An arginine is the most distinctive feature of this binding site: a long, positively charged side chain on a helix that also presents an aspartate, a phenylalanine and a tyrosine. The site belongs to the VapC family toxin of a type II toxin-antitoxin system from a Planctomycetota bacterium, and the binder is a small helical protein of 71 residues. VapC toxins are typically ribonucleases held in check by a partner antitoxin. All structures and all changes in binding described here are computed, not measured in the laboratory.

Target sequence: MNDLIVDSCVVVKLVLAEPDSEQTYQLFQSVRGAGGRLFVLDVALAEAANAVWKQHHRGLLDSSDAIRFLGYLLAAPVDIQASHHLMSAAFDIAVKYDRSVYDALFVALADDLQLTGVTADEPLWKAVNKDFPNIVLLRHWKP

Starting binder sequence: SRLEKMVAMIRMRMLIIQSEYGDDPEKLEEKLEEAEKEMDAEIDKEDLSDEKKEYLRDLFEESVEEVRAQQ

This is the structural model for those sequences.
Amino acid sequence: MNDLIVDSCVVVKLVLAEPDSEQTYQLFQSVRGAGGRLFVLDVALAEAANAVWKQHHRGLLDSSDAIRFLGYLLAAPVDIQASHHLMSAAFDIAVKYDRSVYDALFVALADDLQLTGVTADEPLWKAVNKDFPNIVLLRHWKP
Amino acid sequence: SRLEKMVAMIRMRMLIIQSEYGDDPEKLEEKLEEAEKEMDAEIDKEDLSDEKKEYLRDLFEESVEEVRAQQ
């Protein structure tokens, strides 16, 4: 079993119900059950927290549940990776593939660690997968 | 929804327990028993039908068995 990187859109599916939340749980369970590690950028945690806040802001999640969901994000069995040392590489990727710096940081981390990066963002995957074949879609991931 | 919230809570709790205690069978079982008591109380407090509460209890029991099987 190999270590994986996941982006913010995958992490969010652990706490916010979406059609592929079950696949996300199975991915986490499979990797952790085999002793593998899941890496997440520090900025991706902030993005995931903001997604929970947006549900609250839209009236879809009350404040006590939003705080509880944040607690689950903070307790998620992931290893947090600093993003700042990747910034130069990420900026080059963002310019080359016309992606946000946040998307490019995820790609840069996967390239830096030589690990598979799992995303649910199909436009990102389409933009980079030919040059970064270690970026894969959640719906294509199998244990 | 309240059901979806409870499903997420069950899944996250089991994932955390598996990750932190999977290599320590005695501690793992202690944490699973603790989670069973806490989850039973959490499910009882929700404004959900008896059918949905039973679904959640079944889901939790299946999740516990899955964690045990990975020992």

The arginine is R68 of the target, and its helical neighbours are D65, F69 and Y72. The rest of the site is largely nonpolar, with L14, V15, A17, F28, A75, A76 and P77, alongside Y25 and the charged residues E22 and R32. The starting binder meets this surface mainly through its first helix. There, K5 pairs with the target's D65, R11 pairs with E22, and M9, M12, L15 and I16 cover nonpolar and aromatic residues. E42, on the binder's second helix, forms a salt bridge with R68. This starting design is the first baseline.

The first mutant carries R11N + L15I, both on the binder's first helix, and it scores below the baseline. R11 forms a salt bridge with the target's E22 and also rests against Y25; N11 keeps only the Y25 contact. I15 holds on to F28 and P77, as L15 does, and adds L14 and Y25. The loss of a charged partner for E22 probably contributes, although the two substitutions are not separated here. The baseline is unchanged.

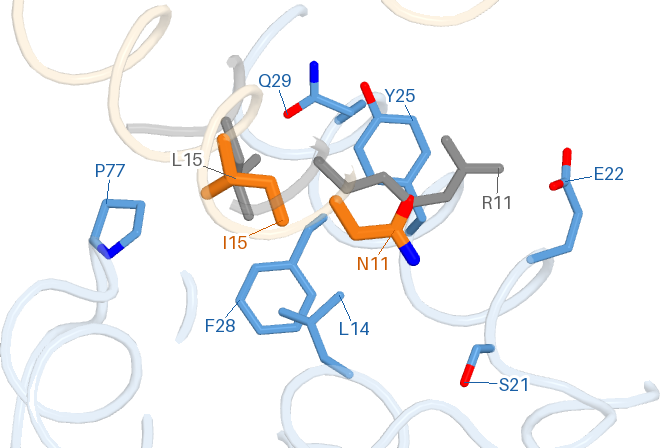
Close-up of R11N and L15I, with the old side chains in gray, the new ones in orange and target residues including E22, Y25, F28 and P77 in blue. Throughout, dashed lines are the polar contacts of just the one model drawn; the text goes by what most predictions agree on, which may be fewer bonds.

K5G changes one residue near the start of the binder's first helix. This mutant is predicted to bind worse than the baseline. K5 lies against the target's D65 and F69 and forms a salt bridge with D65, whereas G5 only grazes F69. Glycine has no side chain with which to reach either residue, which likely accounts for much of the loss. Nearby, M9 also gives up its contact with R68. K5 stays in the baseline.

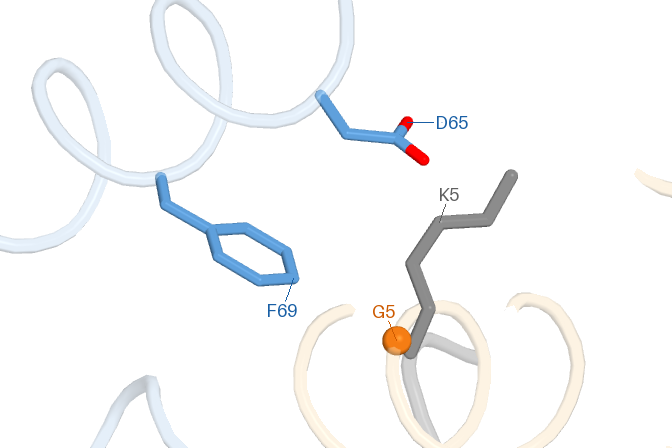
Close-up of K5G beside the target's D65 and F69.

The next mutant combines K5E + I16T, again on the first helix, and the pair is predicted to impair binding. In the baseline, K5 pairs with the target's D65 and I16 sits against A75. The mutant's interface is not modelled reliably enough to read new contacts for either residue. A plausible reason for the drop is that E5 brings a negative charge towards D65, which is also negative. The share due to I16T remains unknown, and neither substitution is carried forward.

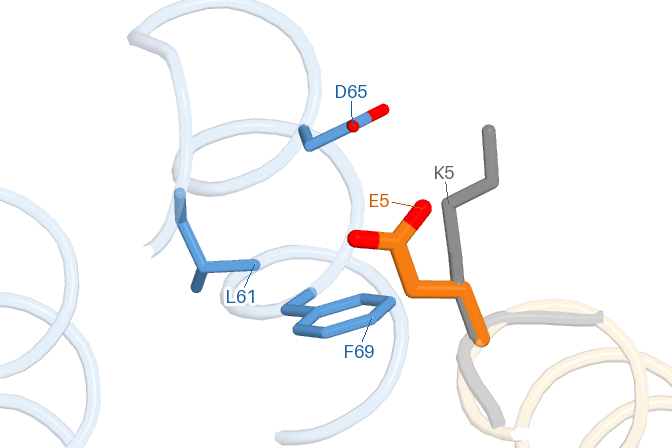
Close-up of K5E with the target's L61, D65 and F69.

K5E + M12E places two glutamates on the same helix, and the mutant scores far below the baseline. M12 normally covers the target's L14, Y72 and A76, a mostly nonpolar patch, while K5 holds D65. Once more the predicted pose is too uncertain to show where the new side chains go. A charged E12 is probably a poor match for such a patch, but K5E is present too, so the large loss cannot be assigned to one position. The baseline keeps K5 and M12.

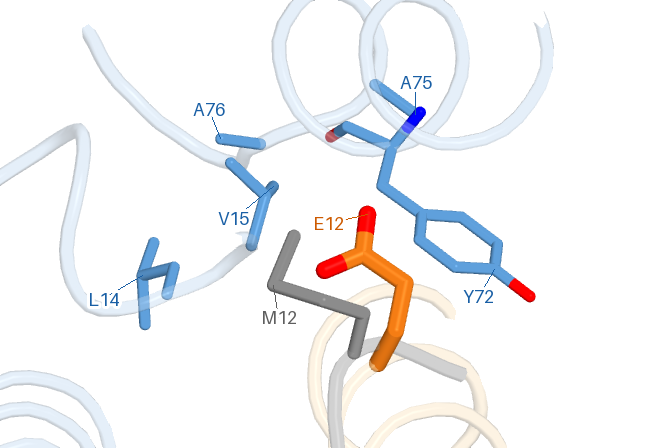
Close-up of M12E with the target's L14, V15, Y72, A75 and A76.

L15F + Q70K pairs a substitution on the first helix with one on the third. This mutant is predicted to bind far worse than the baseline. L15 contacts the target's F28 and P77, while Q70 makes only marginal contact with Q29 and G33. No dependable placement emerges for F15 or K70. The larger phenylalanine may not fit where leucine does, but this is tentative, since Q70K changes at the same time. Both substitutions are dropped.

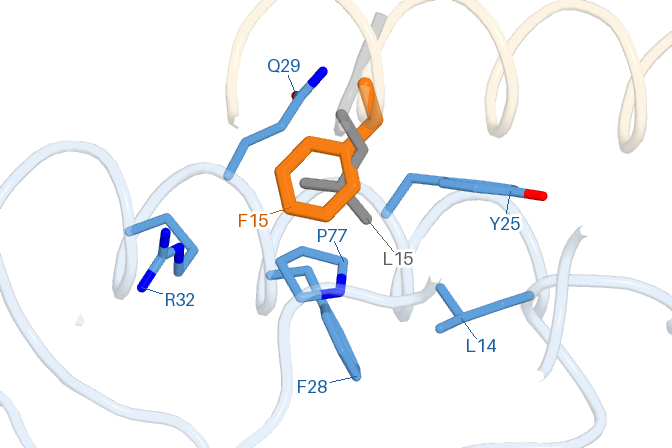
Close-up of L15F with target residues including L14, Y25, F28 and P77.

E66A removes a charged side chain from the binder's third helix, and the mutant scores level with the baseline. E66 does no more than brush the target's Q29, and A66 has no lasting contact with the target. With so little interaction to lose, a neutral result is unsurprising. E66 is retained.

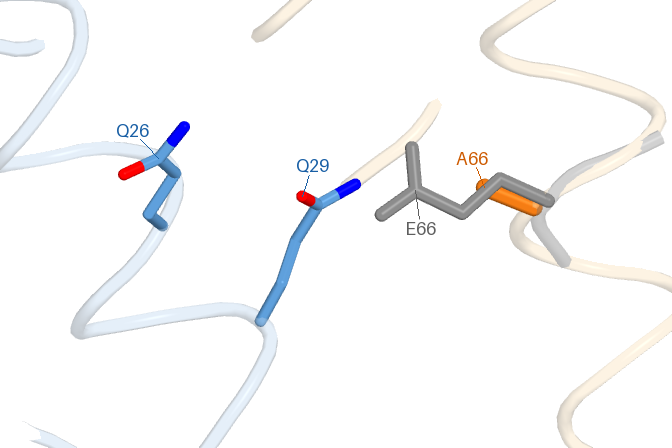
Close-up of E66A near the target's Q26 and Q29.

E4N + E42Q neutralises one acid on the first helix and one on the second. The mutant is predicted to bind about as well as the baseline. N4 keeps E4's contact with the target's A17. At position 42 the salt bridge with R68 disappears, and Q42 touches that arginine only lightly. L15 meanwhile exchanges P77 for Q29. The E42 salt bridge may therefore add little to predicted binding, though a small gain elsewhere could mask its loss. The baseline stays as it is.

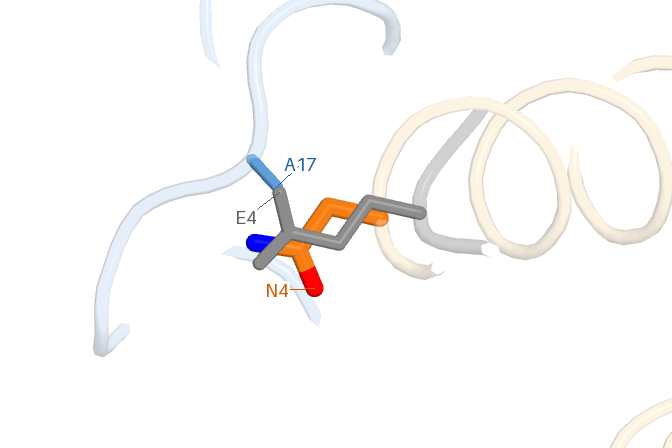
Close-up of E4N beside the target's A17.

E42L replaces the acid on the second helix with a nonpolar residue, and it is predicted to boost binding by a large margin. L42 gives up the salt bridge but rests against the target's R68, while the binder's E38 now forms a salt bridge with the same arginine. M9 gains contact with D65, and M12 with Y25. One likely reading is that leucine suits the carbon-rich part of the arginine side chain while E38 answers its charge. E42L is carried forward, and the design containing it becomes the baseline.

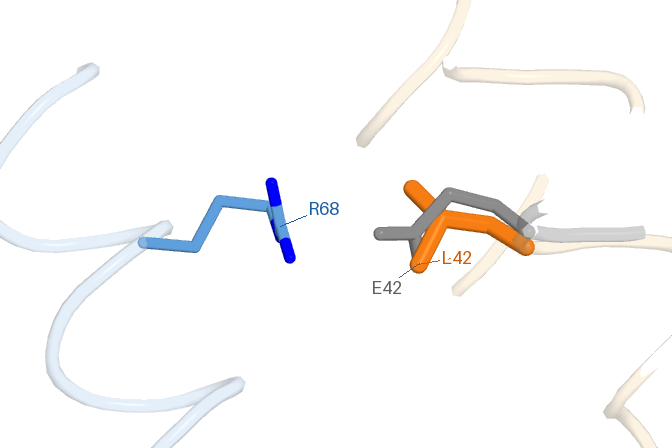
Close-up of E42L at the target's R68, with the old binder laid onto the new pose.

L42F exchanges the leucine at that position for an aromatic residue. The mutant scores far below the baseline. F42 has no stable contact with the target, so L42's hold on R68 is lost. The first helix is affected as well: M9 loses D65 and F69, and M12 loses Y25. The bulkier, more rigid phenylalanine is probably harder to accommodate here. L42 remains.

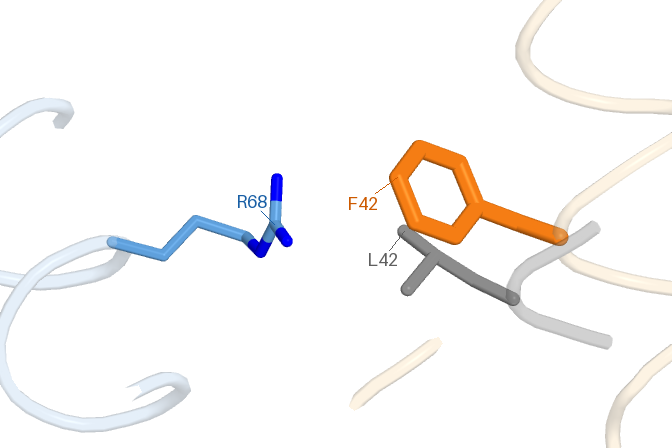
Close-up of L42F beside the target's R68.

M9F + R11H changes two neighbouring positions on the first helix, and together the substitutions are predicted to diminish binding severely. F9 still meets the target's R68, F69 and Y72 but no longer D65. H11 keeps Y25 and has a hydrogen bond to E22 where R11 has a salt bridge. L15 gains L14 and Y25, whereas A8 loses V15, M12 loses Y25 and L42 loses R68. Histidine's weaker positive charge may be part of the cause, but the pair leaves the contribution of M9F open. Neither is kept.

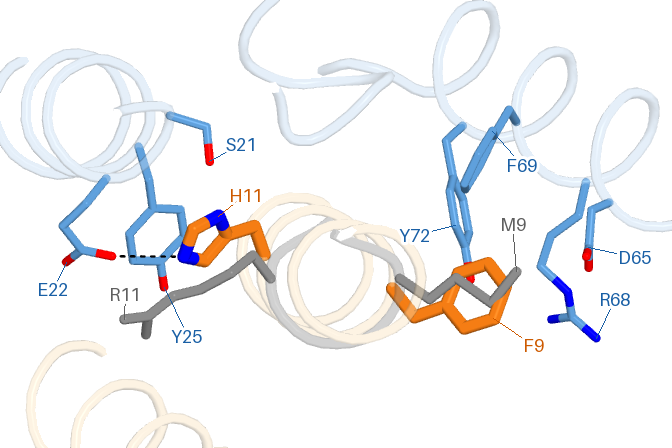
Close-up of M9F and R11H with target residues including E22, Y25, D65, R68, F69 and Y72.

R11H + V64A joins the same histidine to a substitution on the third helix. This mutant, too, is predicted to bind far worse than the baseline. H11 hydrogen-bonds to the target's E22 and contacts both E22 and Y25, but the salt bridge is gone. Neither V64 nor A64 has a stable contact with the target. Elsewhere, E38 loses its salt bridge with R68, and M9 loses D65. The weaker charge at position 11 again offers a partial explanation, while any effect of V64A inside the binder is not visible in these contacts. R11 and V64 stay.

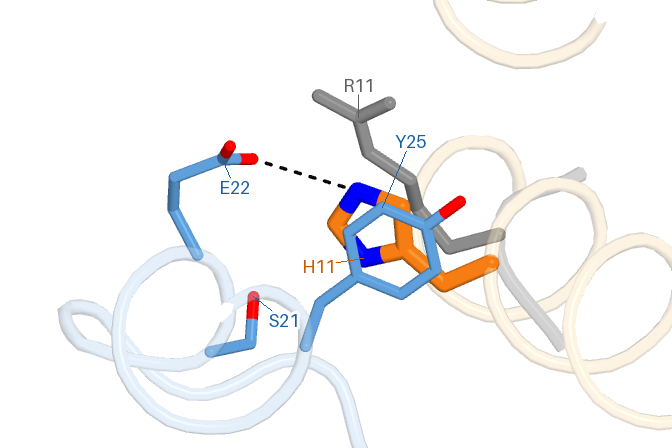
Close-up of R11H with the target's S21, E22 and Y25.

S19N lengthens a polar side chain towards the end of the first helix, and it leaves predicted binding essentially unchanged. S19 hydrogen-bonds to the target's R32 and lies against P77; N19 does both. Two small polar residues appear interchangeable here, consistent with the preserved contacts. The baseline retains S19.

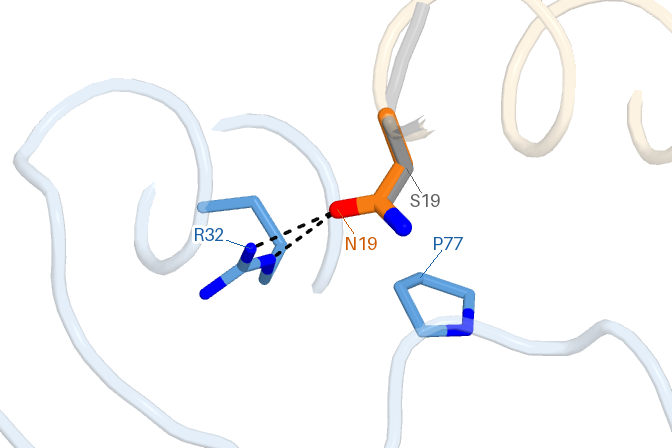
Close-up of S19N with the target's R32 and P77.

A8R + E26A puts a long basic side chain on the first helix and removes an acid from the second. The mutant scores about the same as the baseline. A8 touches the target's V15 and F69. R8 keeps both and adds L16, A17 and S21, with a hydrogen bond to the backbone of S21 and a salt bridge with E22. E26 has no stable target contact before or after the change, and M12 trades Y25 for V15. The contacts do not explain why so many additions bring no predicted gain. Neither substitution is adopted.

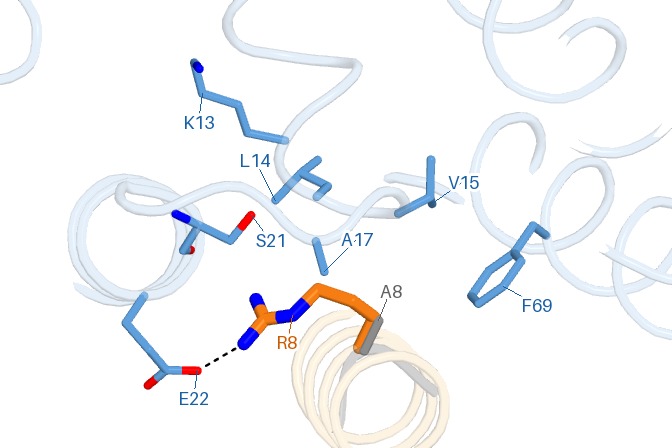
Close-up of A8R with target residues including V15, A17, S21, E22 and F69.

M9F + R13D alters two more positions on the first helix, and the mutant scores above the baseline, a clear improvement. F9 keeps M9's contacts with the target's D65, R68, F69 and Y72, and its backbone gains a hydrogen bond to Y72. R13 merely skims Y72, whereas D13 hydrogen-bonds to it and sits against it. Some contacts are lost: K5 with L61, M12 with Y25 and L42 with R68. The added polar interactions with Y72 plausibly help, but the two substitutions are not separated. Both join E42L in the new baseline.

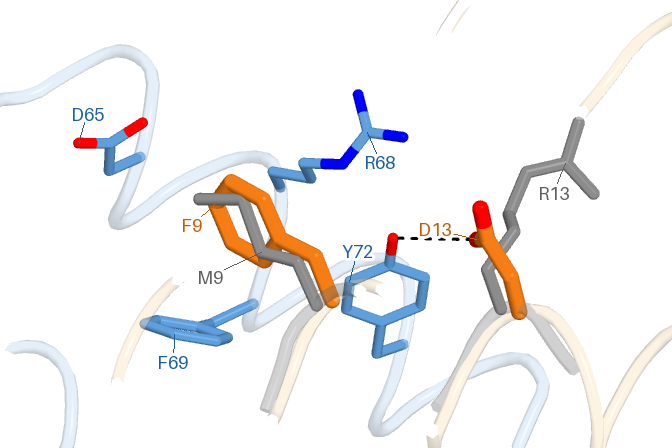
Close-up of M9F and R13D with the target's D65, R68, F69 and Y72.

R11H is now tried by itself, and it is predicted to impair binding. H11 keeps the contact with the target's Y25 and a hydrogen bond to E22, but not the salt bridge. M12 gains V15 and L15 gains Y25, while F9 loses D65. With no other substitution present, the loss belongs to R11H, and histidine's weaker positive charge opposite E22 is a reasonable explanation. R11 stays in the baseline.

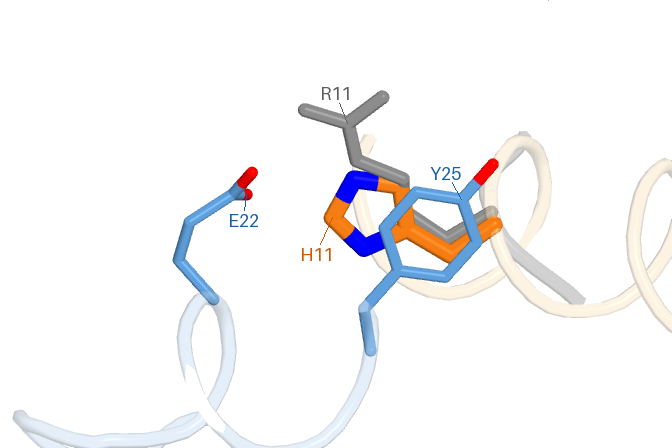
Close-up of R11H with the target's E22 and Y25.

R11H + L42E couples the histidine with a glutamate on the second helix, and the mutant is predicted to bind worse than the baseline. E42 forms a salt bridge with the target's R68, which L42 only skims in this baseline. H11 again has a hydrogen bond to E22 instead of a salt bridge. K5 loses F69, and F9 loses both D65 and its backbone hydrogen bond to Y72. R11H is already unfavorable alone, so the separate effect of L42E is unclear; the regained salt bridge at least does not offset the loss. Neither change is kept.

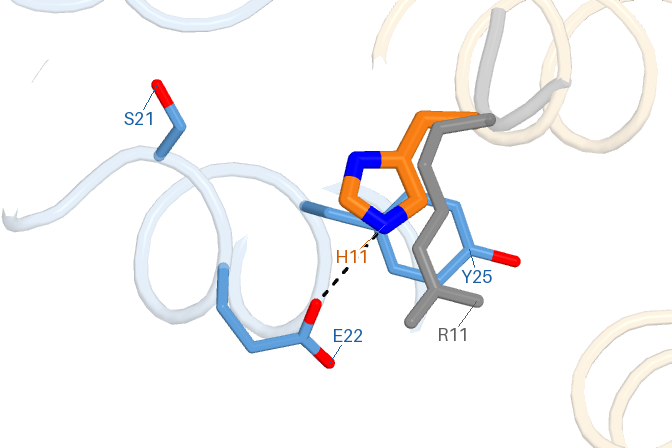
Close-up of R11H with the target's S21, E22 and Y25.

The best design overall is therefore the one carrying E42L, M9F and R13D, which is predicted to bind far better than the starting binder, with a confidently modelled interface.

Final binder sequence: SRLEKMVAFIRMDMLIIQSEYGDDPEKLEEKLEEAEKEMDALIDKEDLSDEKKEYLRDLFEESVEEVRAQQ

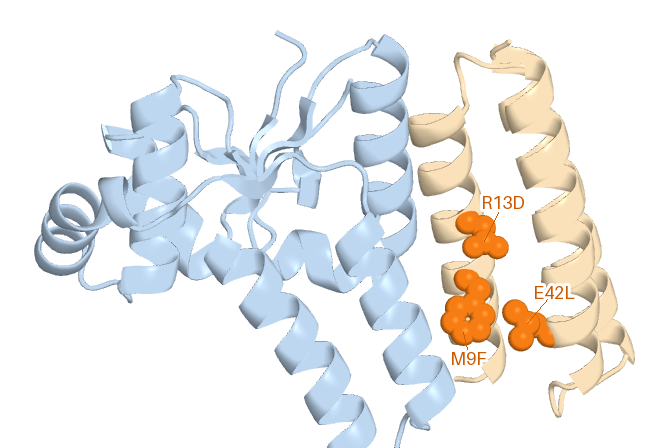
The whole final complex, with the target in pale blue, the binder in pale orange and the side chains that differ from the start as orange spheres.

For this target, the predictions favor a first helix that combines well-placed charges with nonpolar cover. Position 5 needs a positive side chain for the target's D65: glycine is worse alone, and glutamate appears only in losing pairs. Position 11 favors arginine for E22 and Y25. Histidine is worse by itself, and asparagine falls short alongside another change.

Positions 12 and 15 carry much of the nonpolar contact. Methionine and leucine are the safer choices there, although glutamate at 12, and isoleucine or phenylalanine at 15, were tried only in combinations. Position 16 also touches the nonpolar surface, but its requirement is less certain. Phenylalanine at 9 and aspartate at 13 do well together around Y72; their individual value is unresolved, and phenylalanine at 9 fares badly when paired with histidine at 11.

At position 42, leucine is favored over glutamate in the starting design, and phenylalanine is best avoided. Its direct contact with R68 weakens in the final design, so that contact may not be the whole reason for its benefit. E38 supplies the negative partner for R68. Small polar residues suit position 19, near R32 and P77, while positions 4, 8 and 66 tolerate the changes tried. The main things to avoid are negative charge near D65, loss of the full positive charge opposite E22, and the assumption that an extra contact or salt bridge will always improve predicted binding.